# Antibody substitutions against a sigma-70 region 4 domain

The target was a sigma-70 region 4 domain-containing protein from Sphingomonadales.

Target sequence (residues unprefixed): MEAALLALPRLTREVFLAHRIDDLSYAEIAEVTGLSVRQIERRMADALYGLHSALQGRPLRRRWWWGWR

Starting antibody Fv (heavy chain H:, light chain L:, each numbered sequentially): VH: EVQLVESGGGLVQPGGSLRLSCAASGFTFSNAKMNWVRQAPGKGLEWVGFIENEANGETTEYSTSVKGRFTISRDNSKNTLYLQMNSLRAEDTAVYYCARDYRIMNSVFWGQGTLVTVSS VL: DIQMTQSPSSLSASVGDRVTITCRASSSVSSVHWYQQKPGKAPKLLIYDASDLRSGVPSRFSGSGSGTDYTLTISSLQPEDFATYYCQQRDNGIWTFGQGTKLEIK

Predicted structure:
């Protein structure tokens, strides 16, 4: 899981984690990043595609996120 | 429009107590990790502590300078962050800021601050 | 506990000068962030993750560094850059600020 997240482009990884770990809406992420909601949707899709095998049935554990920021 | 408005500052004697409030609007408050930061007059910024967002369990951490005397809490139904300050000392005199903390892009939004003066 | 030490504590410079401010952590940190604060105002984030420029911040601001040693550079000082600058680390959600660098325009 962690290796798959690290392989994502940095902004794509940050968008994904902001939504999935911090429960930010796409609109909130768009406000912070300056991207459109449509661009946020594309980055989420890219993240899910890149993480496909690592996410099969397993939720992210919040504790591992703590060390990133 | 995002807003953070601190209130409750004022003059208090050493050993006294004071509760600060931070009223939030324009964003989903329960999704935001919140910090308190203070700045003594003419001095630098000093982190006071944080409280996590609801998804991450609303856990708190404090700087060593305030641990045991200060308590951070939140009422998500009222979109309000609190700082309970007990056993106040002269060195606690500062402008107190609340800050919204989004991990993405290290995004921080600051309130305007409220002045606390601890003086006999 | 991590301590952040900035150098210099203050400096005077002229418009157009190149200015460099350093920040040293007492032990290795994941990254450093830079804030600008003008009198009577809340701090403003300029640089995050050592070198990433915040949206709307002029390109004359840049940052670099890793581990314990970080720098903020203003390539051509402007009158509006008169302010106090703070470095910050955020490991484990704990914020530590440097003591600040007051930049004065000659």
């Amino acid at each position: 899981m962690e290796a798959a997240l690290l392989a994502l482009p940095r902004l794509t990884r940050e968008v994904f984690l902001a939504h999935r770990i911090d429960d930010l809406s796409y609109a909130e992420i768009a406000e912070v990043t300056g991207l459109s909601v449509r661009q946020i949707e594309r980055r989420m899709a890219d993240a899910l595609y890149g993480l496909h095998s690592a996410l099969q049935g397993r939720p992210l554990r919040r504790r591992w996120w703590w060390g990133w920021r | 429009e995002v807003q953070l408005v601190e209130s409750g500052g004022g003059l208090v004697q050493p050993g006294g107590s004071l509760r600060l409030s931070c009223a939030a609007s324009g964003f989903t408050f329960s999704n935001a990790k919140m910090n308190w930061v203070r700045q003594a007059p003419g001095k630098g910024l000093e982190w006071v502590g944080f409280i996590e967002n609801e998804a991450n369990g609303e856990t708190t951490e404090y700087s060593t300078s305030v641990k045991g005397r200060f308590t951070i809490s939140r009422d998500n139904s009222k979109n309000t962050l609190y700082l309970q300050m007990n056993s106040l000392r002269a060195e606690d005199t500062a402008v107190y800021y609340c800050a919204r903390d989004y991990r993405i892009m290290n995004s921080v939004f600051w309130g305007q601050g409220t002045l606390v003066t601890v003086s006999s | 506990d991590i301590q952040m030490t900035q150098s210099p504590s203050s400096l005077s410079a002229s418009v157009g000068d190149r200015v460099t401010i350093t920040c040293r952590a007492s032990s290795s940190v994941s990254s450093v962030h830079w804030y600008q604060q003008k009198p009577g105002k809340a701090p403003k984030l300029l640089i995050y993750d050592a070198s990433d420029l915040r949206s709307g911040v002029p390109s004359r601001f840049s940052g670099s560094g890793s581990g314990t040693d970080y720098t903020l550079t203003i390539s051509s000082l402007q009158p509006e850059d008169f302010a106090t600058y703070y470095c910050q680390q955020r490991d484990n959600g704990i914020w530590t600020f440097g003591q600040g660098t007051k930049l004065e325009i000659k």

All structures and binding effects here were predicted by computation, not measured experimentally.

## Trial 1: H:N56→T + H:Y102→D + L:D49→R + L:D52→N

H:N56 hydrogen-bonded to D22, H:Y102 lay against L24 and V32, and both CDR-L2 aspartates formed salt bridges with R10. Replacing all four was predicted to impair binding severely. No reliable pose emerged. Plausibly, the variant set arginine against arginine and put a charge beside hydrophobic side chains.

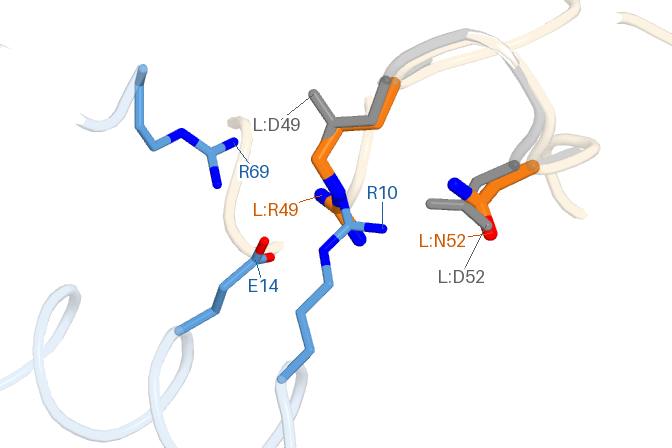
L:D49→R + L:D52→N overlaid on the parent pose near R10, E14 and R69, with old side chains gray, new ones orange and target residues blue. In every panel, a dashed line is a polar contact in that particular model; the discussion ignores those that don't recur across predictions.

## Trial 2: H:A55→P + H:R103→K + H:M105→A

H:A55 touched D23. In CDR-H3, H:R103 paired with D22, while H:M105 packed against V32 and T33 and hydrogen-bonded to E14 through its backbone. The prediction was impaired binding. Lysine reached W65, W68 and R69 instead, proline made no lasting contact, and alanine only grazed the target. These scattered losses implicated no single substitution.

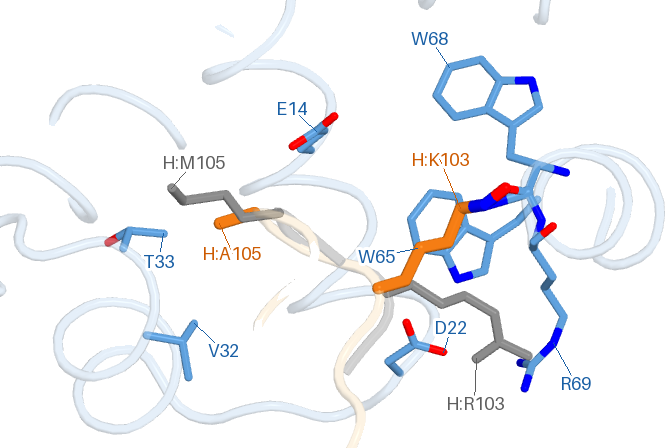
H:R103→K + H:M105→A with E14, D22, V32, T33 and W68.

## Trial 3: H:N31→H + H:R103→M + H:M105→F + L:D52→W

H:N31 bonded to the D23 backbone, H:M105 covered V32 and T33, and H:R103 and L:D52 paired with D22 and R10. Together, the substitutions were predicted to impair binding. In a shifted pose, histidine added a bond to E28, methionine met L17 and I21, and phenylalanine met R10 and L11, but tryptophan found no partner. The new contacts may not have repaid the lost salt bridges.

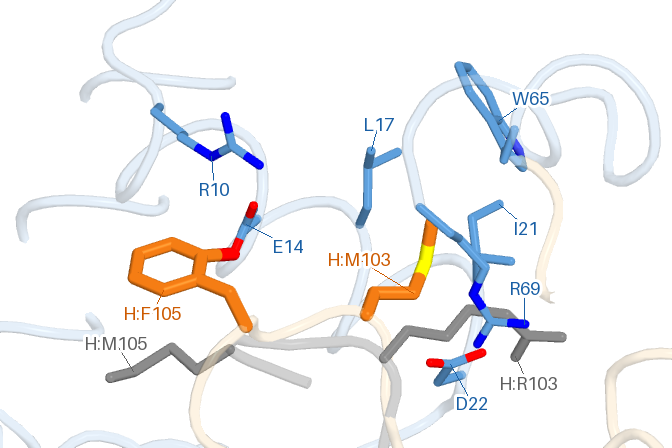
H:R103→M + H:M105→F with R10, E14, L17, I21 and D22.

## Trial 4: H:Y102→S

This CDR-H3 tyrosine rested on L24 and V32. Serine alone was predicted to impair binding greatly, leaving no dependable pose. Since serine retained a hydroxyl, the ring's reach and nonpolar surface probably mattered.

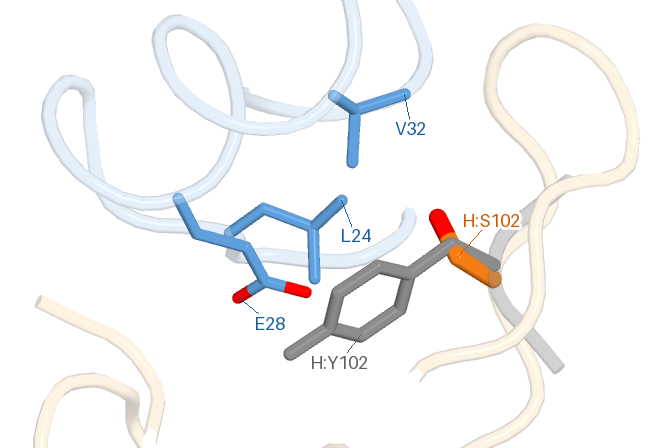
H:Y102→S with L24, E28 and V32.

## Trial 5: H:S107→L

H:S107, also in CDR-H3, touched V32. Modelled binding was sharply impaired by leucine, and the complex could not be placed with confidence. Although leucine suits valine chemically, it may have been too bulky here.

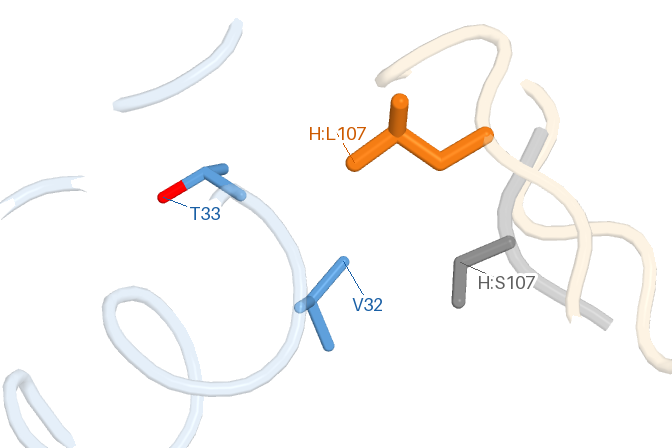
H:S107→L with V32 and T33.

## Trial 6: H:F50→I + H:N56→I + H:M105→W + L:D49→E

H:F50 had no regular partner, H:N56 bonded to D22, H:M105 covered V32 and T33, and L:D49 paired with R10 near the like-charged E14. This set was predicted to impair binding. Glutamate kept both charge interactions, H:I56 met I21 and R69, and tryptophan touched L11, E14 and T33. Losing the backbone bond to E14 and the packing of H:I104 on V15 may have contributed.

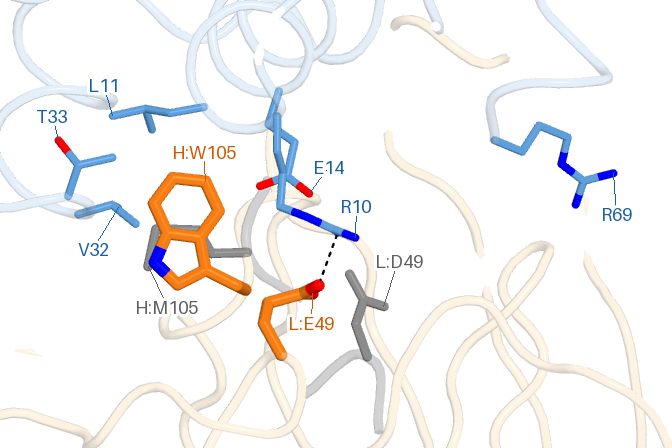
H:M105→W + L:D49→E with R10, L11, E14, V32 and T33.

## Trial 7: H:N56→E + L:Y48→Q + L:R90→D + L:N92→V

H:N56 bonded to D22, framework residue L:Y48 brushed R10, and the two CDR-L3 residues skimmed R69. A large impairment of binding was predicted, with no trustworthy pose. Repulsion between the new glutamate and D22 was one possible cause.

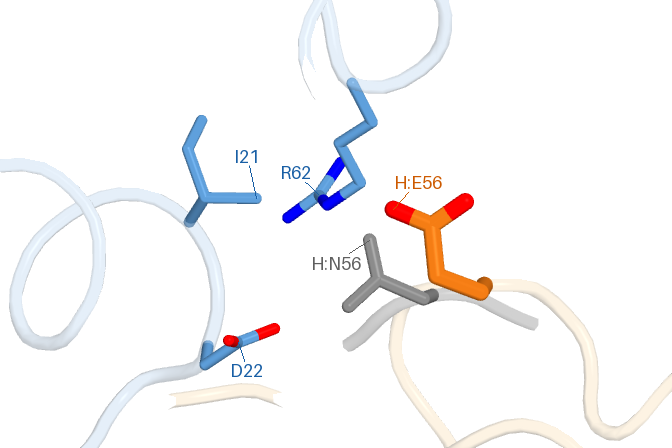
H:N56→E overlaid on the parent pose near I21, D22 and R62.

## Trial 8: H:M105→G

This substitution removed the side chain lying on V32 and T33. It was predicted to impair binding. Glycine scarcely reached E14, neighbouring H:I104 lost E14 and V15, and L:D52 parted from R10, although H:N56 gained R69. Glycine's flexibility may have loosened the loop.

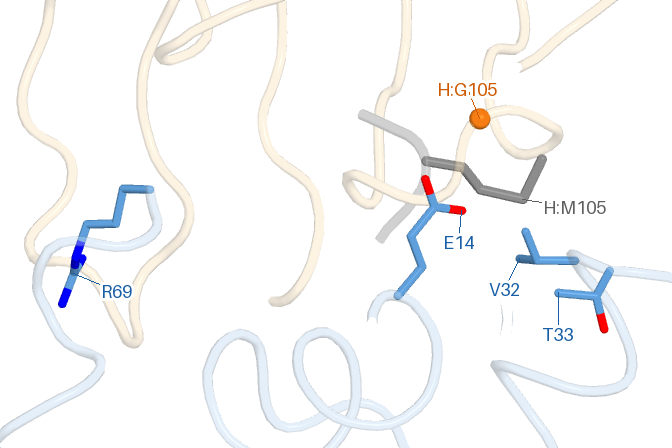
H:M105→G with E14, V32, T33 and R69.

## Trial 9: H:N56→G + L:S30→F + L:D49→N + L:R54→Y

H:N56 bonded to D22 and L:D49 paired with R10; L:R54 grazed V32, and L:S30 had no consistent contact. The combination was expected to impair binding heavily. Its pose was unresolved, but neutralizing the aspartate beside R10 was a plausible contributor.

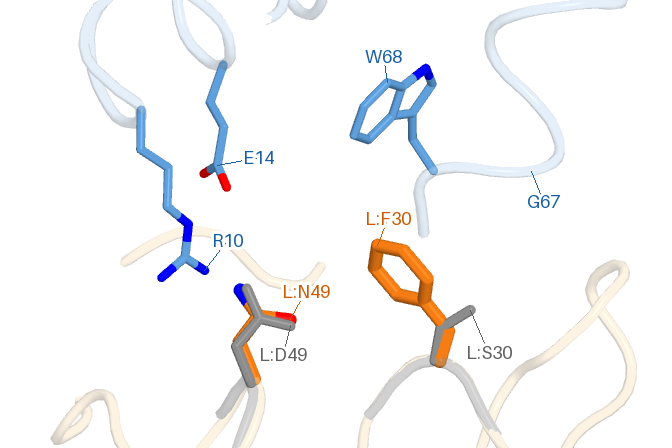
L:D49→N + L:S30→F overlaid on the parent pose near R10, E14 and W68.

## Trial 10: H:N106→Q + L:D49→E + L:R90→W + L:N92→V

Of these residues, only L:D49 engaged the target firmly, at R10; L:R90 and L:N92 brushed R69. Predicted binding was severely impaired, and no convincing pose formed. Glutamate had preserved the salt bridge in trial 6, so the contacts offered no clear explanation.

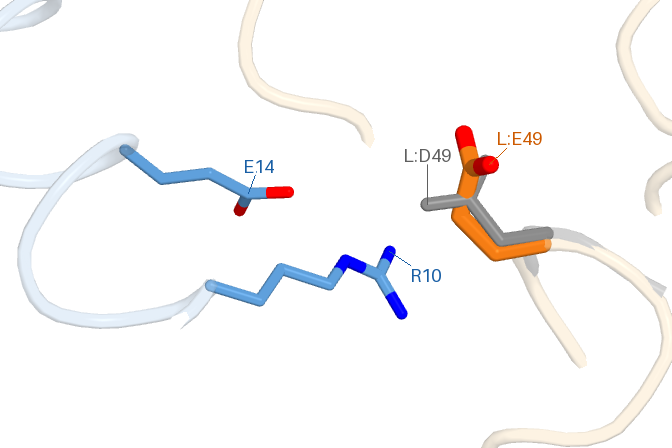
L:D49→E overlaid on the parent pose near R10 and E14.

## Trial 11: H:D101→E + H:M105→Q + L:D52→S

H:D101 had no stable contact, H:M105 engaged E14, V32 and T33, and L:D52 paired with R10. These substitutions were predicted to improve binding and were carried into the parent sequence. The pose shifted: glutamine kept the backbone bond to E14, serine only brushed R10, and H:T28 and H:N31 lost bonds to E28 and D23. Better overall seating may explain the gain, but no substitution could be credited individually.

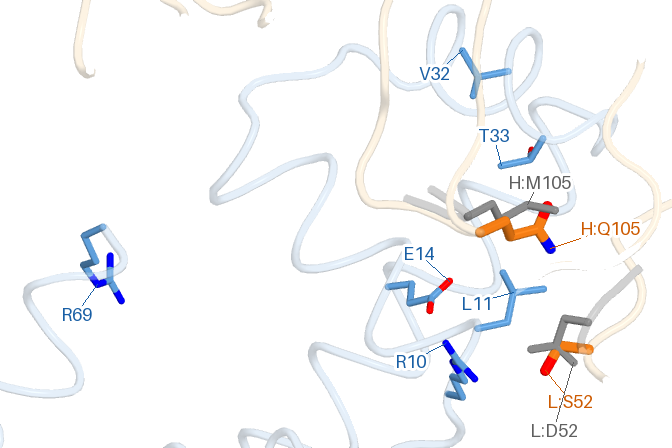
H:M105→Q + L:D52→S with R10, L11, E14, V32 and T33.

## Trial 12: H:R100→S

In the new parent sequence, H:R100 of CDR-H3 formed a salt bridge with E28. Serine was predicted to impair binding greatly. It made no lasting contact, and the pose moved. New contacts from H:R103 to A18 and H:S107 to V32 apparently could not replace the ion pair.

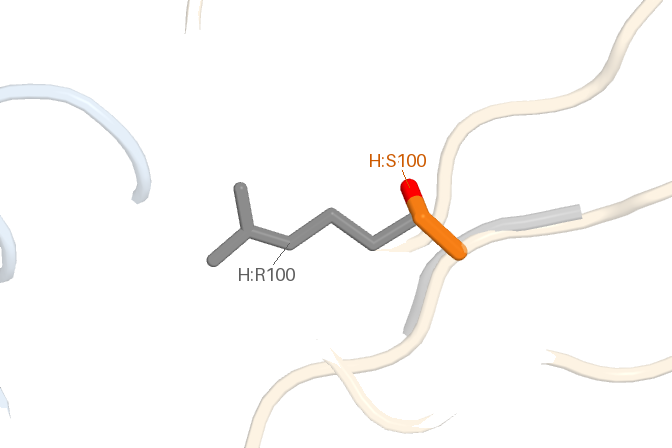
H:R100→S, with the parent overlaid on the variant's pose and no target residue close enough to draw.

## Trial 13: H:Q105→K

H:Q105 bonded to E14 through its backbone. With lysine, the prediction was a severe impairment of binding and no credible pose. A positive charge might seem to suit E14, but burying it near L11 or approaching R10 could have been costly.

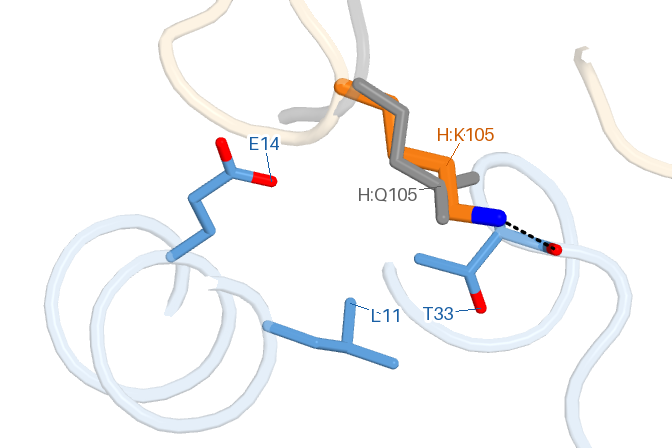
H:Q105→K with L11, E14 and T33.

## Trial 14: H:Y102→R

The tyrosine now packed against L24, E28 and V32 and hydrogen-bonded to E28. Arginine was predicted to impair binding drastically, and the pose became uncertain. As with serine, the missing ring probably mattered; a charge complementary to E28 was not enough.

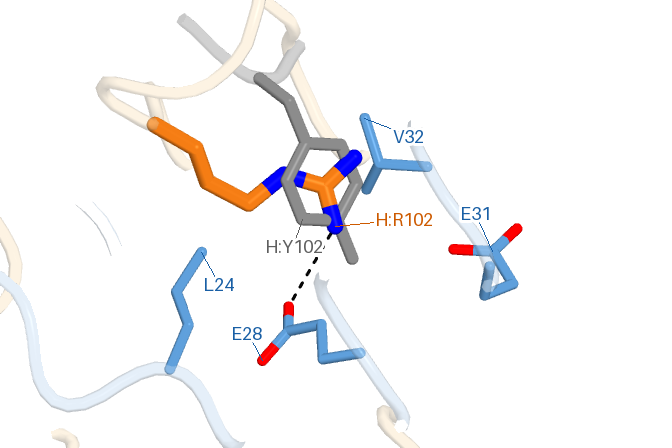
H:Y102→R with L24, E28, E31 and V32.

## Trial 15: H:R103→K

H:R103 still paired with D22. Lysine, introduced alone this time, was predicted to improve binding and joined the parent sequence. It only grazed D22, so the contacts did not explain the gain, though the salt bridge appeared dispensable in this background.

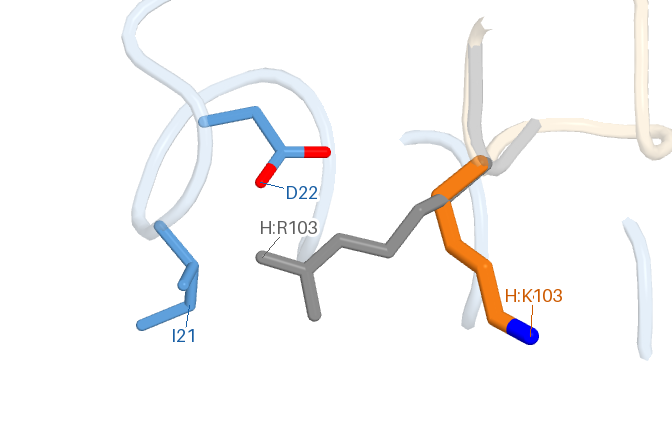
H:R103→K with I21 and D22.

## Trial 16: H:E54→K + L:S52→D + L:R54→K + L:D91→S

In the parent sequence, L:S52 hydrogen-bonded to R10 and L:R54 to the V32 backbone; H:E54 and L:D91 had no regular partners. Improved binding was predicted, and all four substitutions were kept. The restored aspartate paired with R10, and L:K54 preserved the bond to V32. The salt bridge probably helped, although it was not tested separately.

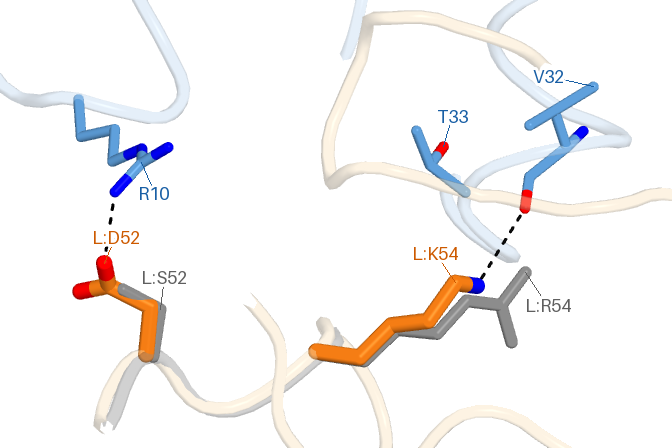
L:R54→K + L:S52→D with R10, V32 and T33.

## Trial 17: H:F27→R + H:Y102→W + L:Y48→H + L:D49→G

H:F27 skimmed E28, H:Y102 engaged L24, E28 and V32, and both light-chain residues packed against R10, with L:D49 also forming a salt bridge. The variant was predicted to impair binding greatly. Tryptophan kept L24 and V32 but lost E28, histidine merely brushed R10, and arginine and glycine made no lasting contact. Weakening the hold on both E28 and R10 was the likely cause.

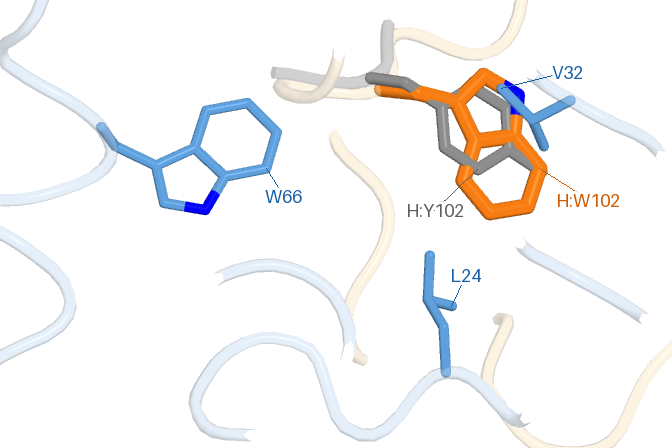
H:Y102→W near L24, V32 and W66, with the parent overlaid on the variant's pose.

## The resulting design

The best design came from trial 16. It carried H:E54→K + H:D101→E + H:R103→K + H:M105→Q + L:R54→K + L:D91→S and was predicted to bind far better than the start, with a confidently modelled interface.

Final sequence: VH: EVQLVESGGGLVQPGGSLRLSCAASGFTFSNAKMNWVRQAPGKGLEWVGFIENKANGETTEYSTSVKGRFTISRDNSKNTLYLQMNSLRAEDTAVYYCAREYKIQNSVFWGQGTLVTVSS VL: DIQMTQSPSSLSASVGDRVTITCRASSSVSSVHWYQQKPGKAPKLLIYDASDLKSGVPSRFSGSGSGTDYTLTISSLQPEDFATYYCQQRSNGIWTFGQGTKLEIK

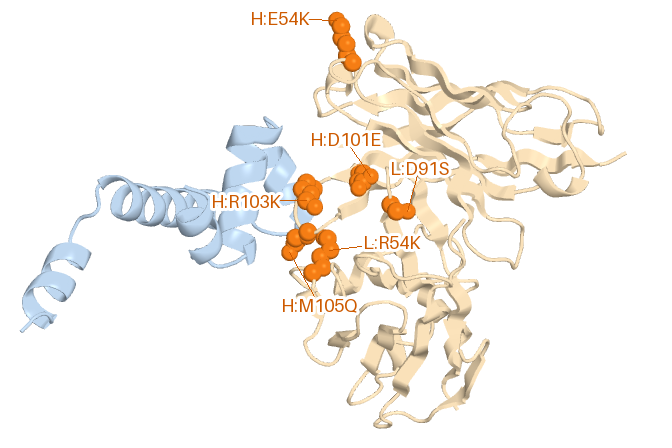
The whole complex, with the target pale blue, the antibody pale orange and side chains differing from the start as orange spheres.

## What the predictions favored

The predictions favored a hydrophobic CDR-H3 core between charged anchors on the target's helices. At one anchor, E28 paired with arginine at H:100 and hydrogen-bonded to tyrosine at H:102, whose ring covered L24 and V32. At the other, R10 met aspartates at L:49 and L:52 and tyrosine at L:48, although these positions were never varied alone.

Between them, isoleucine at H:104, never substituted, packed against E14, V15, A18 and T33. Neutral glutamine at H:105 touched L11 and T33 while its backbone bonded to E14. L:K54 and L:S55 bonded to the target backbone at V32 and T33, and lysine was preferred to arginine at H:103.

The clearest things to avoid were serine at H:100, replacement of H:Y102, glycine or lysine at H:105, and a bulky leucine at H:107. Placing an opposite charge near an acidic target residue did not by itself improve predicted binding.